# Side-chain swaps in a minibinder against an Aeropyrum single-stranded DNA binding protein

Target sequence: MEGDRTRIMDLREGLRNVSISGRVLETGEPKMVETKRGPATLSEAVVGDESGRVKVTLWGSHAGTLKEGEAVRIEGAWTTSYRGKVQVNVGRESTIEKVDSEDVPQAEDIPEEMPEAQYRGFGQRQPYRSGGFGGFRGGGYQPRRGGRRRF

Starting binder sequence: HFTLRDFRRDLELSRDFLASLHEEYGLDADDIVNIFMSYILDDSGENPSEEEIREFRREAEKFVRDLVAELKRRAQ

Computed backbone of the complex, before any changes:
């Protein structure tokens, strides 16, 4: 086995060169977004392992390449926060390869848990300082609960 | 129903993703907004009116422009 993979529920945003293995649980159709540098093609998927599930964004040539039910290993990915959840991005420098179906859990055995984005207090980052809609520093948001400290 | 308040919250909670589009792919603010709007509008169950879409886009434009400006300042 090439190197250690990260369990999905151990993922946090901001990681680079991430490796995961799991079963493709959902796929979306590729879509194209016009940019000044030409169309950007991307698609979404959900991949799960024994610990949970994560949303995966597939960029460029990776878009549309996953099929539901496949067992895969993804390497060279990076993670970000999207709508409060950790997601895995698979881009130009990333690889996807098929692995033995026996090496990953069956879909019915994969927990529904998804990793939550975490507050990064150590970085002292003020990712958005304007007073408009940026007053939620420290991780407060309303769709989950009324407390600003929740994620 | 998906409201402007919900949209603003999703912007905040997607800051890392939006920043990565600039940092990893060199996309400018307009391109990042288009990608994010495509993501949000494609999520199941949401059919905002054309007026709501315009409001969402204005919010995203402000947020992303400020974000990209901050990222450029850090890089100097």
């Amino acid at each position: 086995m090439e190197g250690d993979r990260t369990r999905i529920m151990d993922l946090r945003e901001g990681l680079r060169n991430v490796s995961i293995s799991g079963r493709v649980l959902e796929t979306g159709e590729p879509k194209m977004v016009e940019t000044k540098r030409g169309p950007a093609t991307l698609s979404e998927a959900v991949v799960g392992d024994e610990s949970g599930r994560v949303k995966v964004t597939l960029w460029g040539s990776h878009a549309g390449t996953l099929k539901e039910g496949e067992a895969v290993r993804i390497e060279g990915a990076w993670t970000t926060s999207y709508r409060g959840k950790v997601q895995v991005n698979v881009g130009r420098e990333s690889t996807i390869e098929k692995v033995d179906s026996e090496d990953v859990p069956q879909a019915e055995d994969i927990p529904e848990e998804m990793p939550e984005a975490q507050y990064r207090g150590f970085g002292q980052r003020q990712p958005y300082r304007s007073g408009g809609f940026g007053g939620f520093r420290g991780g407060g948001y309303q769709p989950r609960r009324g407390g600003r400290r929740r994620f | 129903h998906f409201t402007l308040r919900d949209f603003r919250r999703d912007l905040e909670l997607s800051r890392d993703f939006l920043a990565s589009l600039h940092e990893e792919y060199g996309l400018d603010a307009d391109d990042i907004v288009n990608i994010f709007m495509s993501y949000i509008l494609d999520d199941s169950g949401e059919n905002p009116s054309e007026e709501e879409i315009r409001e969402f886009r204005r919010e995203a434009e402000k947020f992303v422009r400020d974000l990209v400006a901050e990222l450029k300042r850090r890089a100097q």

The site on the target, the single-stranded DNA binding protein of Aeropyrum, centred on strands carrying the aromatic residues W59, W78 and Y82, flanked by loops bearing the basic residues R16, K36, R37 and R83. The 76-residue binder covered it with helix 1, helix 2 and the loop between them. All structures and outcomes here were computed, and none was measured in a laboratory. Each round made one swap in the incumbent, the best design up to that point.

## Helix 1 and the aromatic surface

Round 1 made Y25L at the end of helix 1, and predicted affinity was higher. The tyrosine had rested against target W59 and W78, with a hydrogen bond from its backbone to target R37. Leucine lost that bond but kept the tryptophan contacts, and the binder shifted so that its S20 hydrogen-bonded to target W78 and its E23 paired with target R16. The smaller side chain may have let the helix settle more favorably. This variant became the incumbent.

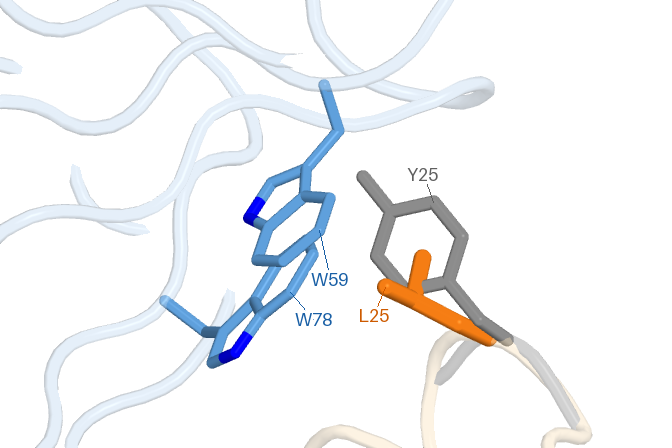
Y25L beside target W59 and W78, with the old binder laid onto the new pose, the old side chain gray, the new one orange and target residues blue. Throughout, dashed lines are the polar contacts of just the one model drawn; the discussion ignores those that don't recur across predictions.

Round 2 tried S14K in helix 1, and the predicted effect was strongly negative. Serine had sat against target Y82 while hydrogen-bonding to the backbone of target R83. Lysine kept only the Y82 contact. As the binder moved, its D10 and L13 stopped packing against target R83, and L13 lost its backbone bond to target S81. The space was probably too tight for a long side chain.

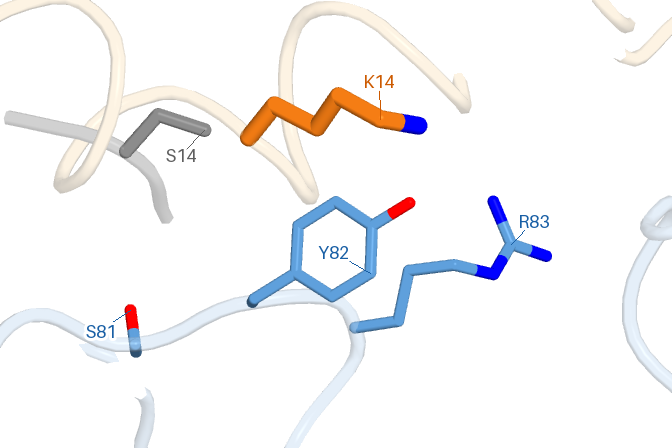
S14K with target S81, Y82 and R83.

In round 3, L25W was predicted to weaken binding. Tryptophan restored the backbone bond to target R37 and still touched target W59, but it lost target W78. In the altered pose, binder S20 also left W78, and binder E23 parted from target R16. Like tyrosine, a large ring seemed to fit here less well than leucine.

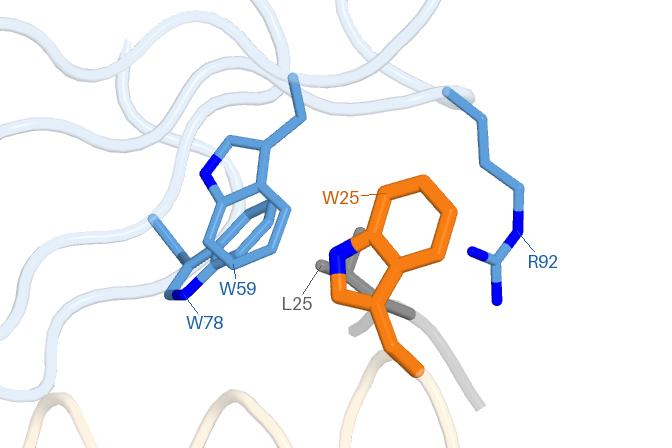
L25W with target W59, W78 and R92.

Round 4, L13I in helix 1, gave a much lower predicted affinity. Isoleucine preserved the packing against target R83 and the backbone bond to target S81, but the backbone-to-backbone hydrogen bonds with target R83 and G84 disappeared. Although the same size as leucine, isoleucine branches next to the main chain, which may have hindered the close approach of the two backbones.

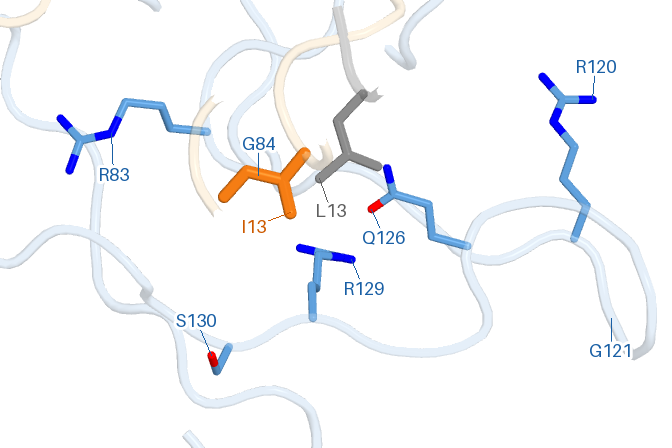
L13I among target residues including R83, G84 and R120.

## The binder's loops and helix 2

Round 5 introduced P48F in the loop after helix 2, a swap predicted to be tolerated. Neither proline nor phenylalanine made lasting contact with the target, so the added ring apparently had nothing to bind. The incumbent was retained.

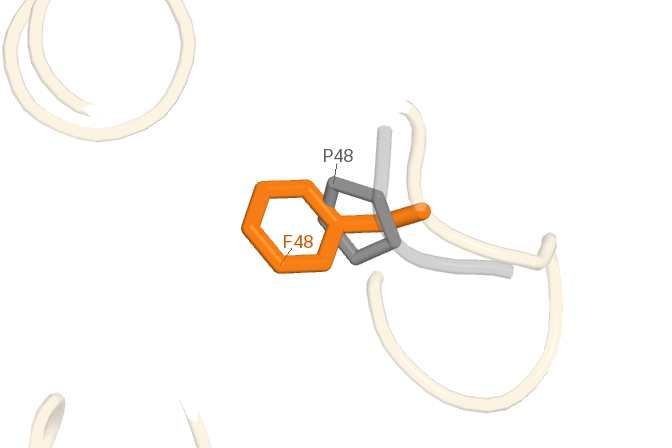
P48F, with the old binder laid onto the new pose and no target residue near enough to draw.

In round 6, I35V in helix 2 left predicted affinity about the same. Isoleucine had reached target V33 and W59, whereas the shorter valine reached only V33. Binder D16 also stopped packing against target S81, and binder E23 lost its salt bridge to target R16. The contacts did not explain why these losses cost so little, and I35 stayed.

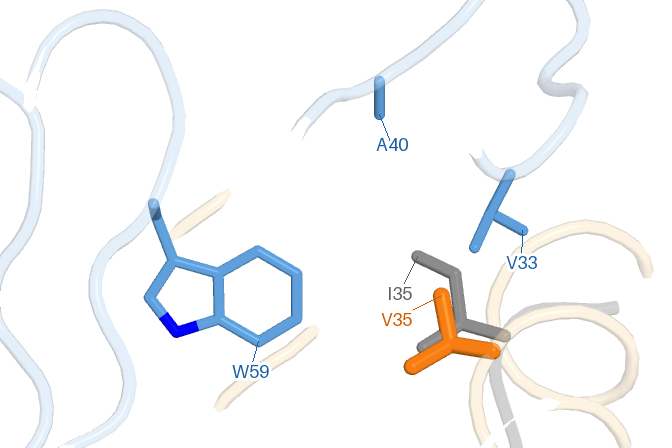
I35V with target V33, A40 and W59.

Round 7 placed L27Y in the loop between helices 1 and 2, and the design was more likely to bind, by the model. In the incumbent, this leucine had no consistent partner. With some repositioning of the binder, tyrosine lay against target T35, R37 and A40, suggesting that its long, flat side chain bridged a gap that leucine left open. The new incumbent carried Y25L and L27Y.

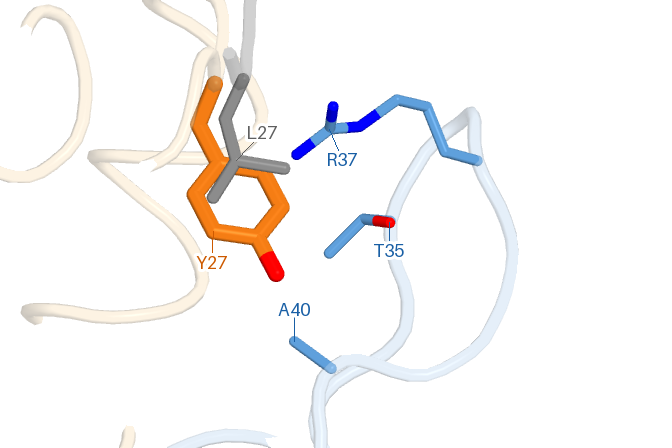
L27Y with target T35, R37 and A40.

## Along the contact face of helix 1

Round 8 tested L25V, which was predicted to be severely damaging. In the current incumbent, leucine touched target W59 and W78, and its backbone bonded to target R37. With valine the pose changed and only the W78 contact remained. Together with the aromatic variants, this suggested a narrow size preference: valine too short, the rings too bulky.

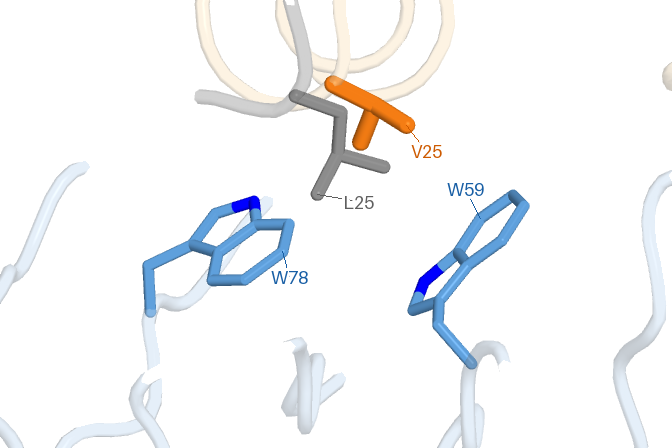
L25V with target W59 and W78.

With L13P in round 9, predicted affinity was lower. Proline retained the backbone bonds to target S81, R83 and G84 but no longer packed against G84. Elsewhere, binder I40 lost touch with target R83, while binder N34 gained a bond to the backbone of target E34. Poorer packing or strain in the helix could account for the decline, and the surviving backbone bonds may explain why it was milder than with isoleucine.

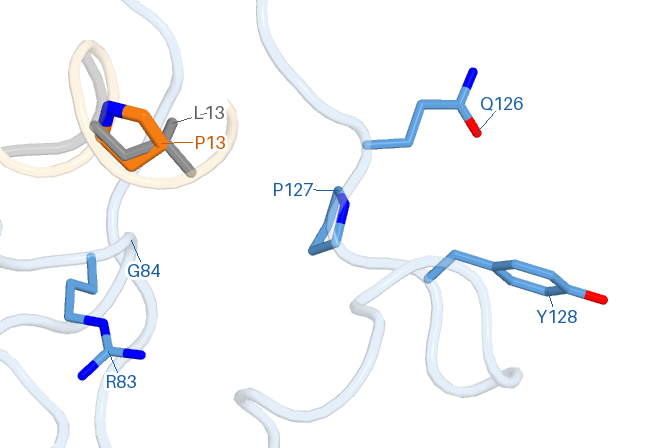
L13P among target residues including R83 and G84.

Round 10, F17S, made the design less likely to bind, by the model. Phenylalanine had lain among target W59, T80 and Y82. Serine, in a shifted pose, kept Y82 and added a hydrogen bond to target Q87. That polar contact was probably poor compensation for uncovering an aromatic surface.

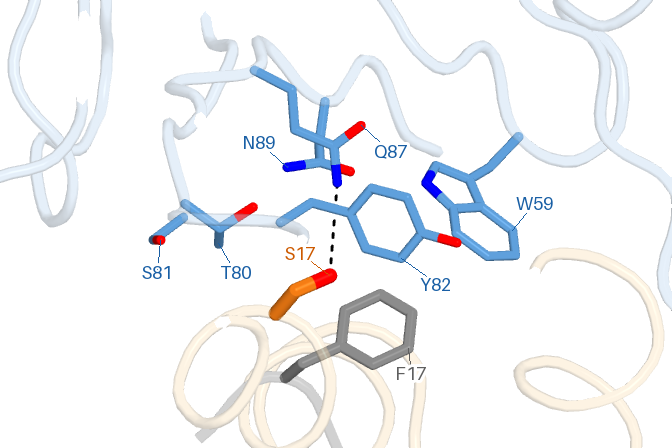
F17S among target residues including W59, T80, Y82 and Q87.

The predicted effect of D10Y, in round 11, was negative. Aspartate had formed a salt bridge with target R83. Tyrosine still touched that arginine and hydrogen-bonded to it, and the binder moved enough for its N34 to bond to the backbone of target E34. These neutral bonds apparently could not replace the attraction between opposite charges.

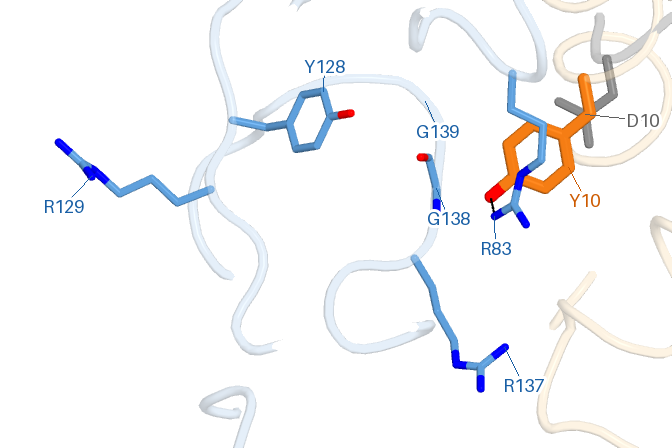
D10Y among target residues including R83, Y128 and R129.

Round 12 reversed a charge with E24R, and predicted affinity was essentially unchanged. The salt bridge to target R16 gave way to a close approach of positive charges, but packing against target W78 persisted, and in the adjusted pose binder F17 reached target Q87. The salt bridge may have contributed little, or the new packing may have offset its loss. The swap was not carried forward.

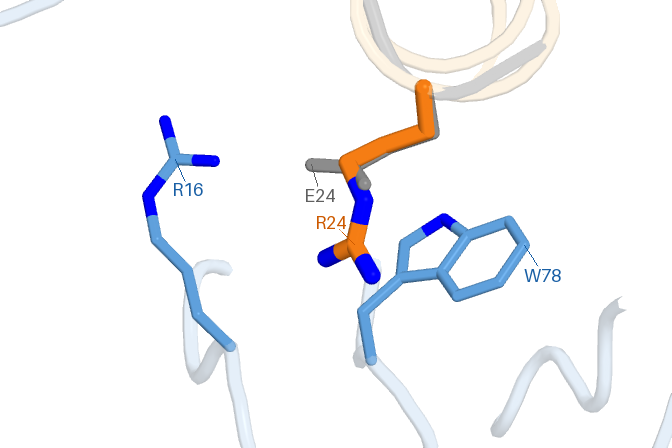
E24R with target R16 and W78, the old binder laid onto the new pose.

## The target's K36 loop and the surroundings of Y82

In round 13, D31K in helix 2 was predicted to weaken binding greatly. Aspartate had nestled against target T35 and K36 and hydrogen-bonded to the K36 backbone. The lysine variant could not be placed reliably on the target, so its contacts were unknown. Plausibly, the swap removed a hydrogen-bond acceptor and brought positive charge to an already basic loop.

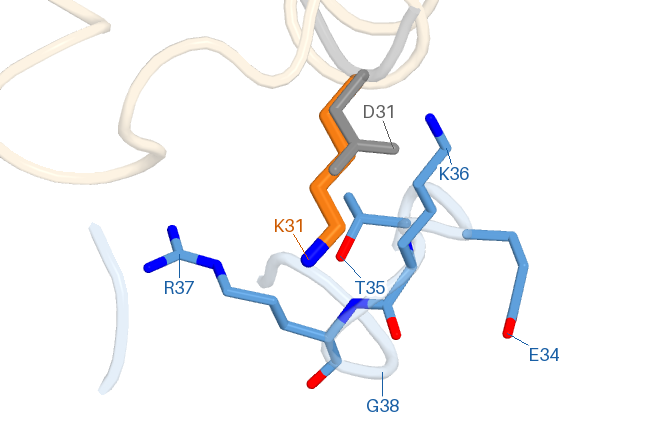
D31K laid onto the earlier design's pose, with target residues E34 through G38.

Round 14 tried S14Y, and predicted affinity fell sharply. Tyrosine touched target Y82 and R83 but lacked serine's bond to the R83 backbone. The displaced binder gained contact between its I35 and target T35, yet its D10 lost target R83 and its L13 lost the backbone bond to target S81. As with lysine, bulk here appeared to pry neighboring contacts apart.

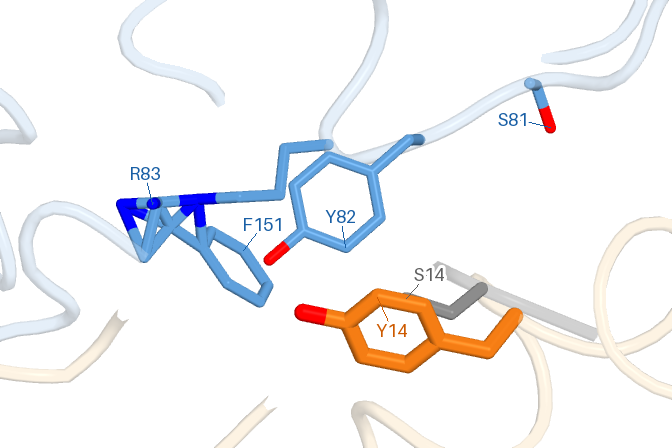
S14Y with target S81, Y82, R83 and F151.

Round 15 made Y39K in helix 2, and it was predicted to strengthen binding greatly. Tyrosine had contacted target L42, E44 and Y82 and hydrogen-bonded to target T57 and Q87. Lysine gave up most of this, keeping Y82 and forming a salt bridge with E44.

As the binder resettled, its N34 bonded to the backbone of target E34 and its S38 gained a bond to target K31, while its D43 traded a salt bridge with target R83 for a backbone hydrogen bond. Lysine probably suited the spot because its hydrocarbon stem could lie against a ring while its tip met an acid. Y39K joined Y25L and L27Y in the incumbent.

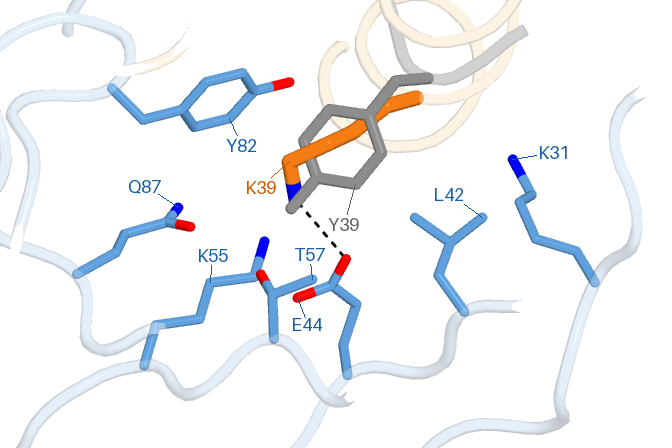
Y39K among target residues including L42, E44, T57, Y82 and Q87.

In round 16, the predicted effect of D10E was neutral. Glutamate reproduced aspartate's packing and salt bridge with target R83. Set beside the tyrosine result, this implied that charge mattered more here than exact length. The incumbent kept D10.

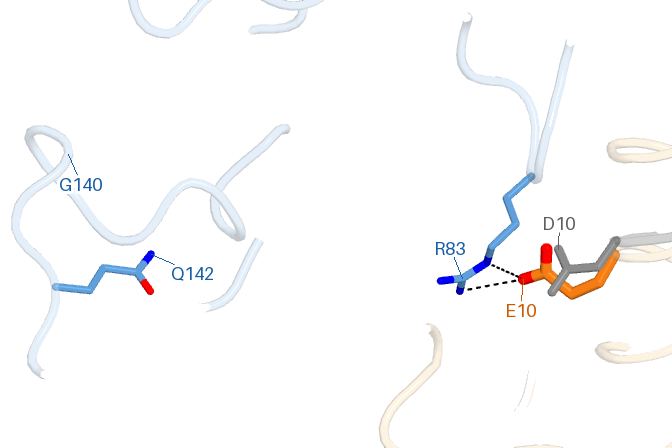
D10E with target R83, G140 and Q142.

Round 17, N34T in helix 2, was predicted to be tolerated, without benefit. Asparagine had bonded to the backbone of target E34, whereas threonine only grazed target V33 and E34. The pose moved, and binder D28 lost its packing and salt bridge with target K36. These contacts seemed dispensable, and the incumbent stood.

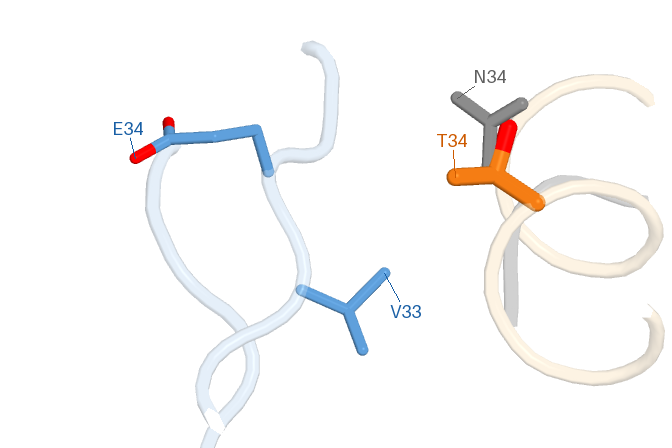
N34T with target V33 and E34.

Round 18 introduced S14D, and predicted affinity was lower. Aspartate kept serine's contact with target Y82 and its bond to the backbone of target R83. However, binder D10 and L13 no longer packed against R83, L13 lost its backbone bond to it, and binder D43 came near the like charge of target E44. Even modest extra size, or the added charge, seemed to unsettle this region, though less than lysine or tyrosine had.

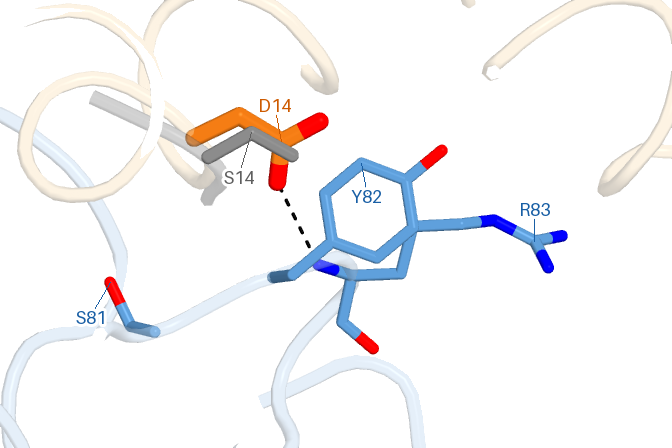
S14D with target S81, Y82 and R83.

## The interface as a whole

The best design was that of round 15, combining Y25L, L27Y and Y39K, and its predicted affinity was much higher than that of the start.

Final binder sequence: HFTLRDFRRDLELSRDFLASLHEELGYDADDIVNIFMSKILDDSGENPSEEEIREFRREAEKFVRDLVAELKRRAQ

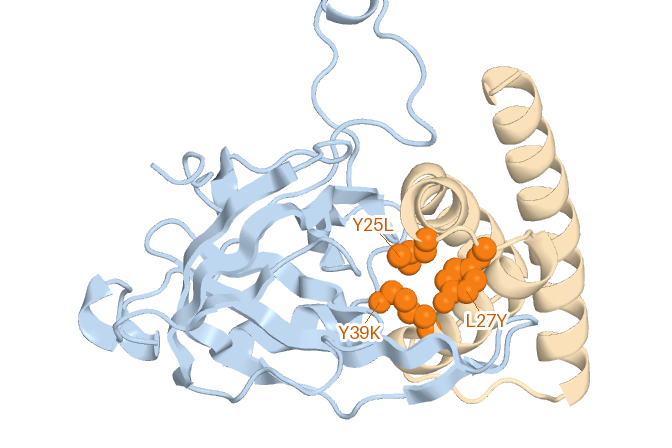
The whole final complex, with the target pale blue, the binder pale orange and the side chains that differ from the start as orange spheres.

Over the target's aromatic surface, the predictions favored well-fitted hydrophobic side chains: phenylalanine at binder position 17 against target W59 and Y82, and leucine at position 25 spanning target W59 and W78. At the target's S81 to G84 segment, they favored binder L13 and a small S14, which allowed close hydrogen bonding to the backbone, supported by an acid of either length at position 10. The target's K36 loop was best met by binder Y27 and D31, and target E44 by a lysine at binder position 39.

The predictions disfavored bulk or charge at binder position 14, isoleucine or proline at 13, rings or valine at 25, a small polar residue at 17, loss of the acid at 10 and lysine at 31. Binder positions 24, 34, 35 and 48 each accepted the one swap tried, with no predicted gain.